The starting design is a nanobody that has no well-defined modelled position on its target, a halobacterial output domain-containing protein from Natronorubrum. All structures and changes in binding here come from computation, not experiment.

Target sequence: MSQLDSLEEGGTILLQSADEVEFDEQHERYRVSYDPSVDDTSLAVVTAIGVASRTDPTRLPPLYDAVDPTALDSIFSEAQNSCQVSFRYTDFDVTVSDIGVVTCTPVTAE

Starting nanobody: QVQLVETGGGLVQPGGSLRLSCTASGFPFGYSVMTWYRQAPGKQRELVAVISSYRGRTNYTDSVRGRFTISRDNTKNMVYLQMNSLKPEDTAVYYCNVLTSNSWGQGTQVTVSS

In silico complex, binder last:
């Protein structure tokens, strides 16, 4: 199943190890579970935000303005190191956990 | 500022091959997810291929999977797209980009016709 074929409409899954970005109604946030040994974490973050904001990836601010993507990928490529990283990207608070989960919580608009 | 220069396009017969090159500057290339997009006349720009920064993992839209190969050279800040078994449907202007940038180069025209 090709995740790239759905990119032309925005909010599209770029990951090989995940089929969807879920909305968790209880916590009012978006979540994607992925396999860090298959997909780089930075791609999971961009995918989650693109889906959550229904935005073509080319219209998002560069991830490297918010976090060092190579450092992020390196941190989560090794299963033995417990780690959770949180940062602001676009209108979302993003959290990446060592269990292969990215969550994106909308910042309350004013 | 992000600057992207695409080269290598041209006119080719169906079944032929082309190799596109992209020179990139103005951002931390080695830390960036790089992409190729294409835009046919009258259509929206569509993502064709992506290559990640850390492990160089690749993914492709189904219409080009098995025919196109994206690659990168971080020592030269270059991204490539090897296009084989070209079809008339591949005719488009091709653009490289950083995945999350709205800055675009002029692109390079690929025309596949008999």
């Amino acid at each position: 199943m090709s995740q790239l074929d759905s990119l032309e409409e925005g909010g599209t899954i770029l990951l090989q190890s995940a089929d969807e970005v879920e909305f968790d109604e209880q916590h009012e946030r978006y979540r994607v579970s992925y396999d860090p040994s298959v997909d780089d974490t930075s791609l999971a973050v961009v995918t989650a935000i693109g889906v959550a904001s229904r935005t073509d990836p080319t219209r998002l601010p560069p991830l490297y303005d918010a976090v060092d993507p190579t450092a992020l990928d390196s941190i989560f490529s090794e299963a033995q190191n417990s780690c959770q990283v949180s940062f602001r990207y676009t209108d979302f608070d993003v959290t990446v956990s060592d269990i292969g989960v990215v969550t994106c919580t909308p910042v309350t608009a004013e | 500022q992000v600057q992207l220069v695409e080269t290598g396009g041209g006119l080719v017969q169906p079944g032929g091959s082309l190799r596109l090159s992209c020179t990139a500057s103005g951002f931390p290339f080695g830390y960036s997810v790089m992409t190729w997009y294409r835009q046919a006349p009258g259509k929206q720009r569509e993502l064709v291929a992506v290559i990640s920064s850390y492990r160089g993992r690749t993914n492709y839209t189904d219409s080009v999977r098995g025919r196109f190969t994206i690659s990168r050279d971080n020592t030269k800040n270059m991204v490539y797209l090897q296009m084989n078994s070209l079809k008339p449907e591949d005719t488009a202007v091709y653009y490289c980009n950083v995945l999350t940038s709205n800055s675009w180069g002029q692109g390079t025209q690929v025309t596949v016709s008999s």

Numbering runs sequentially along each chain, not by an antibody scheme. Mutations are always in the binder, and each variant is compared with the baseline, the best design so far.

## R55G + N102D

Neither R55 in CDR2 nor N102 in CDR3 has a known partner yet. Does predicted binding rise after R55G + N102D? No, it falls. The pair makes the binder more negative, which may not suit this acidic target, but the pose is too uncertain to tell.

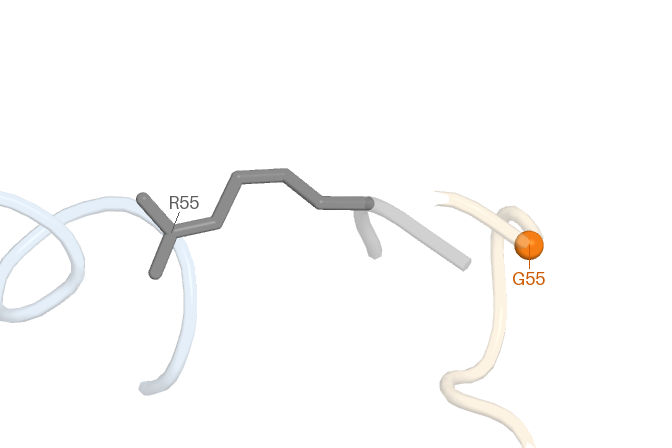
R55G, with no target residue near enough to draw and the old binder overlaid on the new pose; close-ups show old side chains gray, new ones orange and target residues blue. Here and below, any dashes link polar atoms that lie close in one sampled model; the discussion ignores those that don't recur across predictions.

## Y54F + L99R

Y54 in CDR2 and L99 in CDR3 also lack defined contacts. Could Y54F + L99R give the binder a tighter hold? No, the modelled hold is looser. One mutation removes a hydroxyl and the other adds a charge, and their effects cannot be separated here.

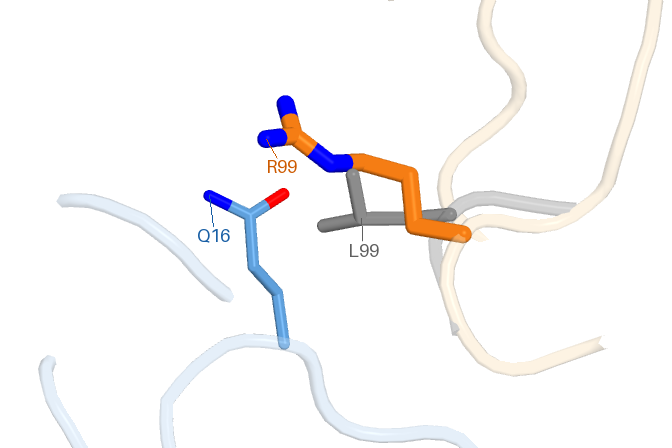
L99R beside target Q16, with the old binder overlaid on the new pose.

## R55H + T100D

Like R55, T100 in CDR3 has no assigned partner. Is the R55H + T100D variant a stronger binder than the baseline? No, it is predicted to be weaker. The charge again shifts negative, but no reliable pose emerges to explain the loss.

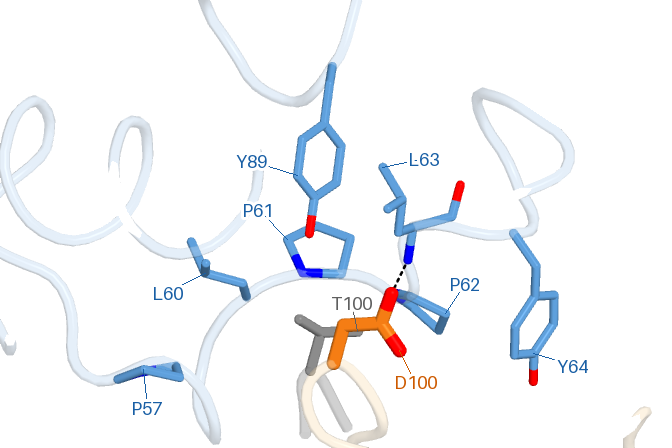
T100D with target P57, L60, L63 and Y64.

## G30A

G30 lies in CDR1, its contacts unknown. Does G30A enhance binding? No, computed binding is essentially unaltered. The added methyl seems tolerated, but the pose stays unsettled.

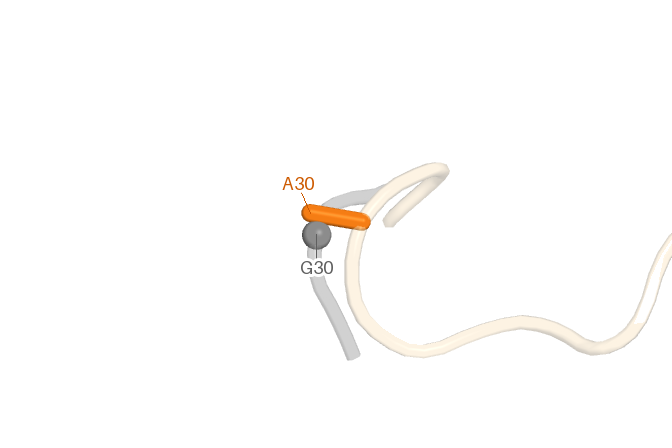
G30A, with no target residue near enough to draw.

## Y54F

Y54 still has no established contact. Does binding rise after Y54F alone? No, the prediction stays about flat, and the pose remains uncertain. The hydroxyl appears to matter little at this stage.

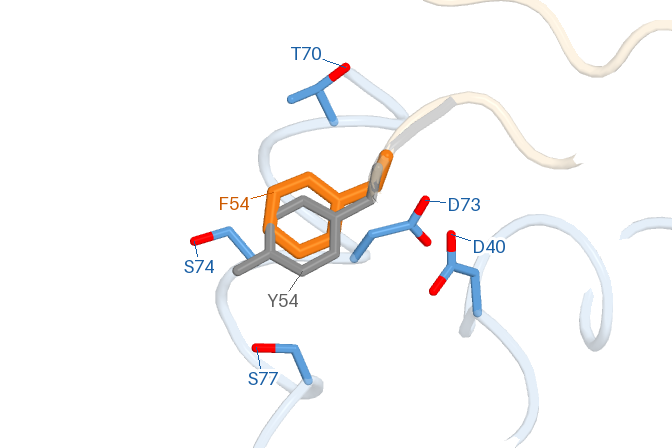
Y54F with target D40, T70, D73 and S74.

## L99R

What L99 touches is likewise unresolved. Could L99R alone tighten the hold? No, a looser hold is predicted, again without a dependable pose. This points to L99R as the liability in the earlier pair, perhaps because the position needs a nonpolar side chain.

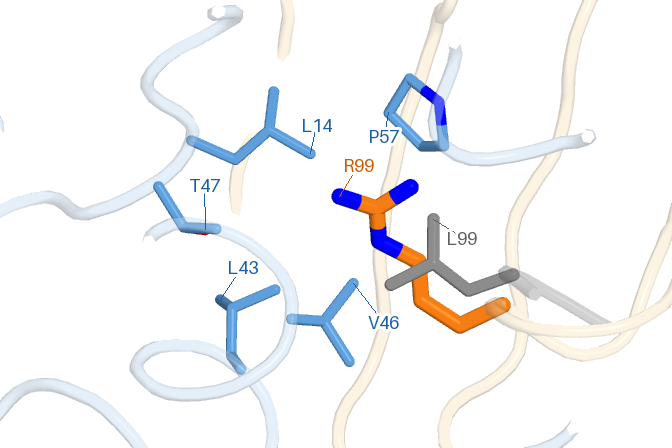
L99R with target L14, L43, V46 and P57.

## R55I

R55, so far mutated only in pairs, still has no defined partner. Is the R55I variant a stronger binder? No, it is modelled as weaker. Isoleucine removes a positive charge and branches close to the backbone, but the uncertain placement leaves the cause open.

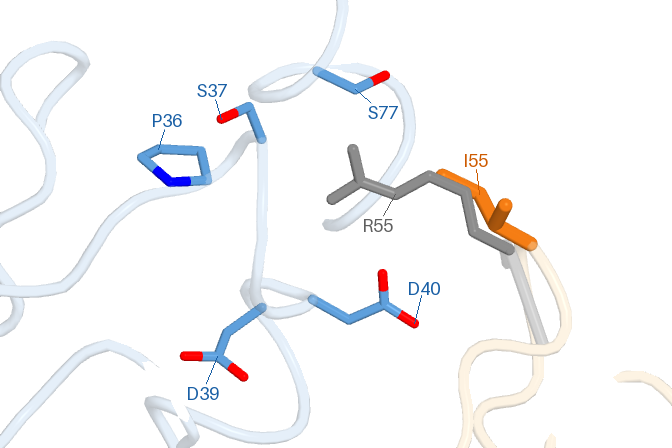
R55I with target P36, S37, D39 and D40.

## V33I

V33 in CDR1 has no identifiable contact. Does V33I enhance binding? Yes, it enhances predicted binding and becomes the baseline. The binder now adopts a well-defined pose, with I33 against L43 in a target helix. The extra carbon probably fills a nonpolar space that valine leaves open.

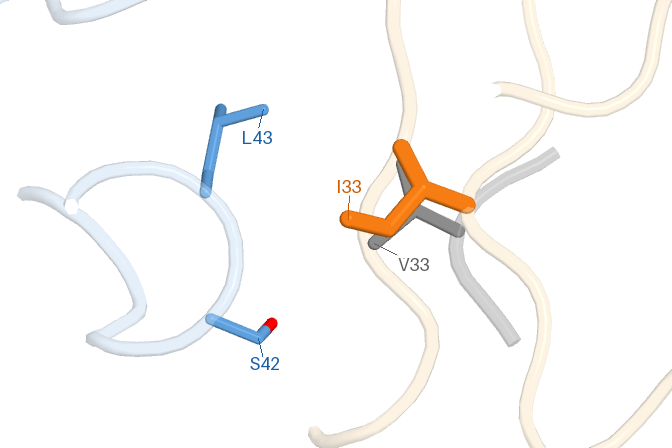
V33I with target S42 and L43.

## N97Y

N97 in CDR3 only grazes target T58. Does binding rise after N97Y? No, it is predicted to fall. Y97 rests on target T58 and hydrogen-bonds to its backbone, while binder L47 gains contact with target L14. However, binder Y31 leaves target Y64 and P69, and binder S101 loses its backbone bond to target T58. The bulky ring may win local contacts by shifting the rest of the interface.

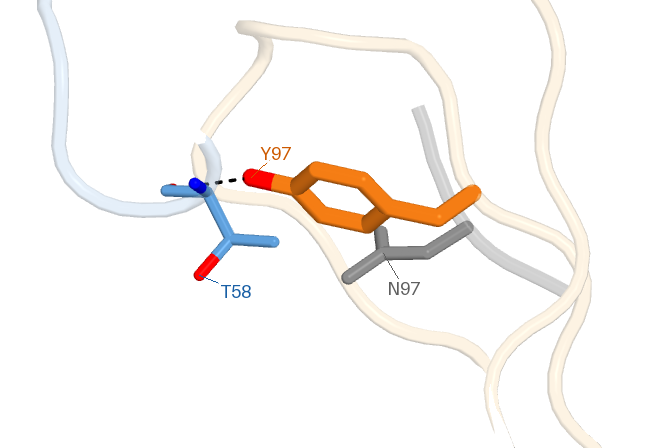
N97Y with target T58.

## R55L + N59D + V98P

R55 forms a salt bridge and a backbone hydrogen bond with target D40, bonds to the P36 backbone and touches S77. N59 in CDR2 bonds to the backbone of target L14 and L15 and lies against Q16, while V98 in CDR3 skims target T58. Could R55L + N59D + V98P give a tighter hold? No, the computed hold loosens.

L55 keeps the backbone bond to D40 but cannot form the salt bridge. D59 only brushes L14, P98 has no lasting contact, and binder Y31 leaves target Y64. Aspartate lacks asparagine's side-chain hydrogen-bond donor and proline constrains the backbone, so any of the three could contribute.

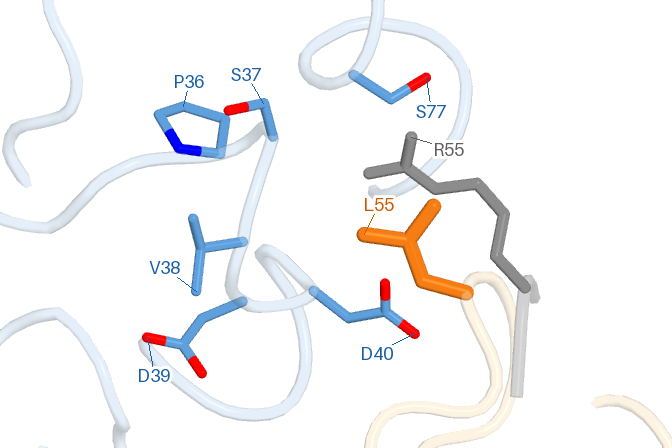
R55L with target P36, S37, D40 and S77.

## Y54S + R55G + N102D

Y54 lies against target D40, T70, D73 and S74, and R55 engages target D40, P36 and S77. N102 shares a backbone hydrogen bond with target T58 and touches R59. Is Y54S + R55G + N102D stronger than the baseline? No, it is predicted to be weaker, and the pose becomes uncertain. Shrinking two large neighbours may strip too much surface from CDR2, though N102D could also play a part.

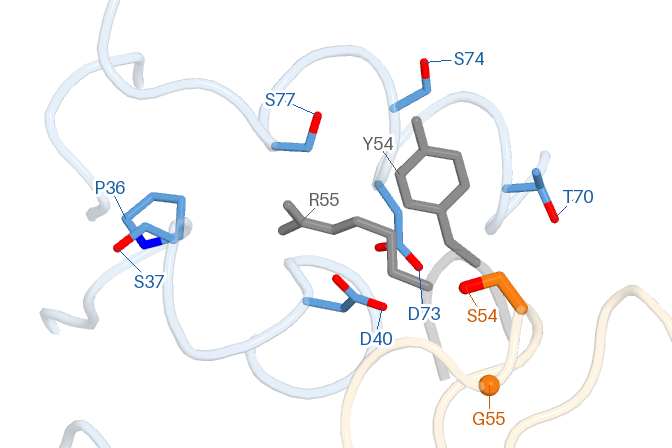
R55G and Y54S with target D40, T70, D73 and S77, the variant overlaid on the earlier pose.

## S52H

S52 in CDR2 sits against target D40 and hydrogen-bonds to it. Does S52H enhance binding? No, it sharply reduces predicted binding, and the binder loses its defined position. There is probably too little room beside D40 for a ring.

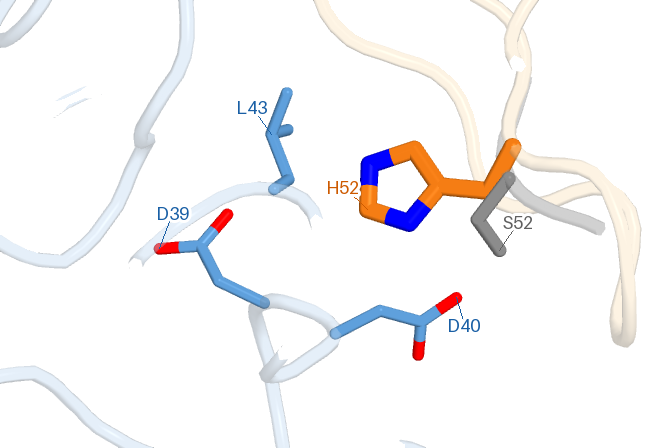
S52H with target D39, D40 and L43.

## I33V + N59T

I33 rests on target L43, and N59 holds the target loop from L14 to Q16. Does binding rise after I33V + N59T? No, the prediction falls steeply and the pose is no longer reliable. Undoing V33I plausibly accounts for much of this, since no design with V33 has settled. The share due to N59T is unknown.

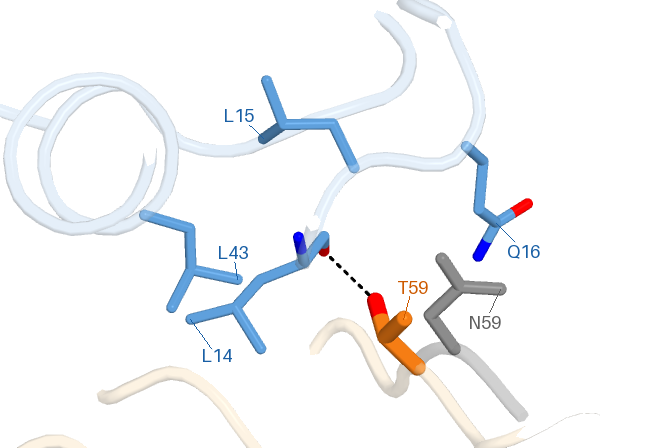
N59T with target L14, L15, Q16 and L43.

## N97Q + S101G

N97 makes slight contact with target T58, and S101 in CDR3 pairs with that residue backbone to backbone. Could N97Q + S101G tighten the hold? Yes, the modelled hold is tighter, and both mutations enter the baseline.

Q97 packs against target T58, and G101 now bonds to the backbone of target L60. Binder T100 and N59 gain hydrogen bonds to the backbone of target L63 and I13 respectively, although binder Y31 leaves target Y64. Glutamine may offer reach without tyrosine's bulk, and glycine may let the loop reseat, but neither is tested alone.

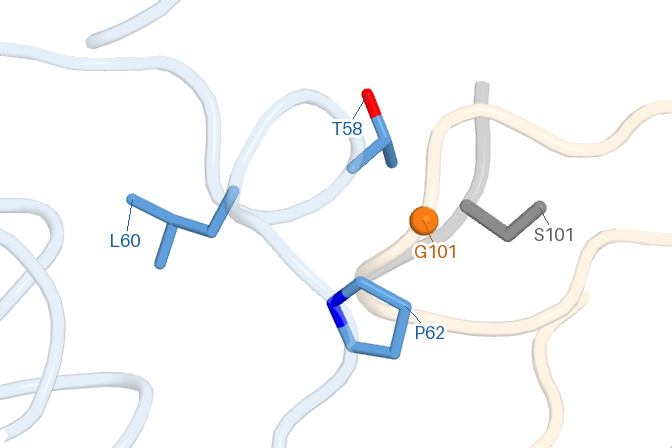
S101G with target T58, L60 and P62.

## S52G + R55E + R57K

In this baseline, S52 touches and hydrogen-bonds to target D40, while R55 keeps only a backbone bond to it. R57, also in CDR2, bonds to the backbone of target S37 and V38. Is S52G + R55E + R57K a stronger binder? Yes, it is predicted to be stronger, and all three are carried forward.

K57 lies along target S37 to D40, making both a salt bridge and a backbone hydrogen bond with D40. G52 only grazes D40, and E55 has no stable contact. Binder Y31 regains target Y64, while binder V50 leaves target L14 and binder Y54 leaves target D73 and S74. Lysine may be taking over as the partner of D40, making arginine at 55 dispensable, though the credit belongs to the set.

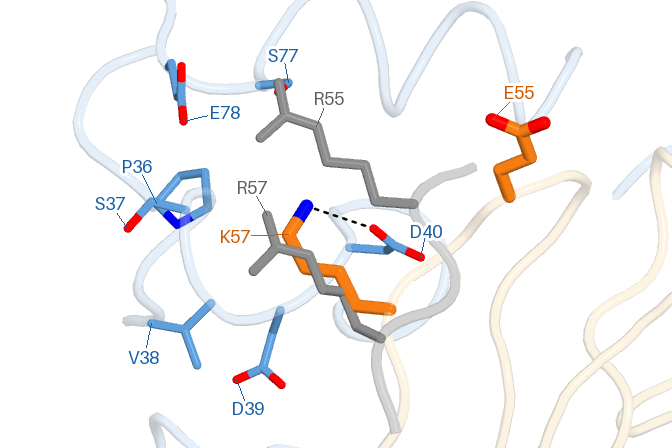
R57K and R55E with target S37, V38, D39 and D40.

## S32N + S53L + N102D

S32 in CDR1 brushes target Y64, and S53 in CDR2 lightly touches target D40, P69 and T70. N102 retains its backbone bond to target T58 and its contact with R59. Does S32N + S53L + N102D enhance binding? No, it reduces computed binding. N32 packs against Y64, L53 meets P69 and T70, and D102 keeps both interactions, so the contacts do not explain the drop.

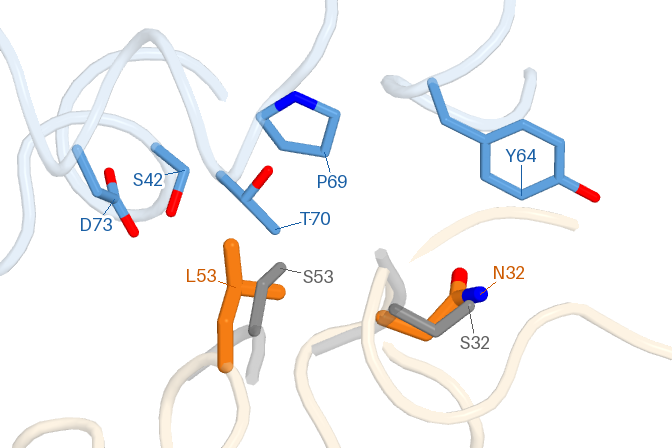
S53L and S32N with target S42, Y64, P69 and T70.

## What this target asks of a binder

The best design carries V33I + S52G + R55E + R57K + N97Q + S101G. It has a well-defined modelled interface and is predicted to bind far better than the start.

Final sequence: QVQLVETGGGLVQPGGSLRLSCTASGFPFGYSIMTWYRQAPGKQRELVAVIGSYEGKTNYTDSVRGRFTISRDNTKNMVYLQMNSLKPEDTAVYYCQVLTGNSWGQGTQVTVSS

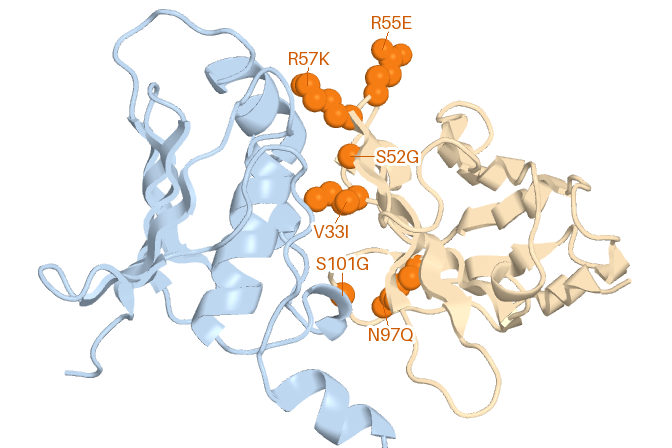
The final complex, with the target pale blue, the binder pale orange and side chains that differ from the start as orange spheres.

The predictions favor nonpolar side chains against the target's hydrophobic surface. Binder I33, the one gain isolated to a single mutation, joins V50 on target L43, while binder L99 covers target L14, V46 and P57. In CDR1, P28 and the aromatic Y31 meet target Y64, with Y31 also reaching P69 and T70.

They also favor a CDR3 that hydrogen-bonds to the target's backbone: binder L99 and N102 to T58, G101 to L60, and T100 to L63. Binder Q97 and framework residues Y37 and W104 surround target T58. In CDR2, the preferred arrangement has a small residue at 52, a positive K57 against target D40, and the amide of N59 bonding to the target L14 backbone.

The predictions argue against valine at binder position 33, rings at 52 or 97, arginine at 99, and replacing R55 with no other partner supplied for target D40. N102D appears only in variants that fare worse, but never alone, so its own cost is uncertain.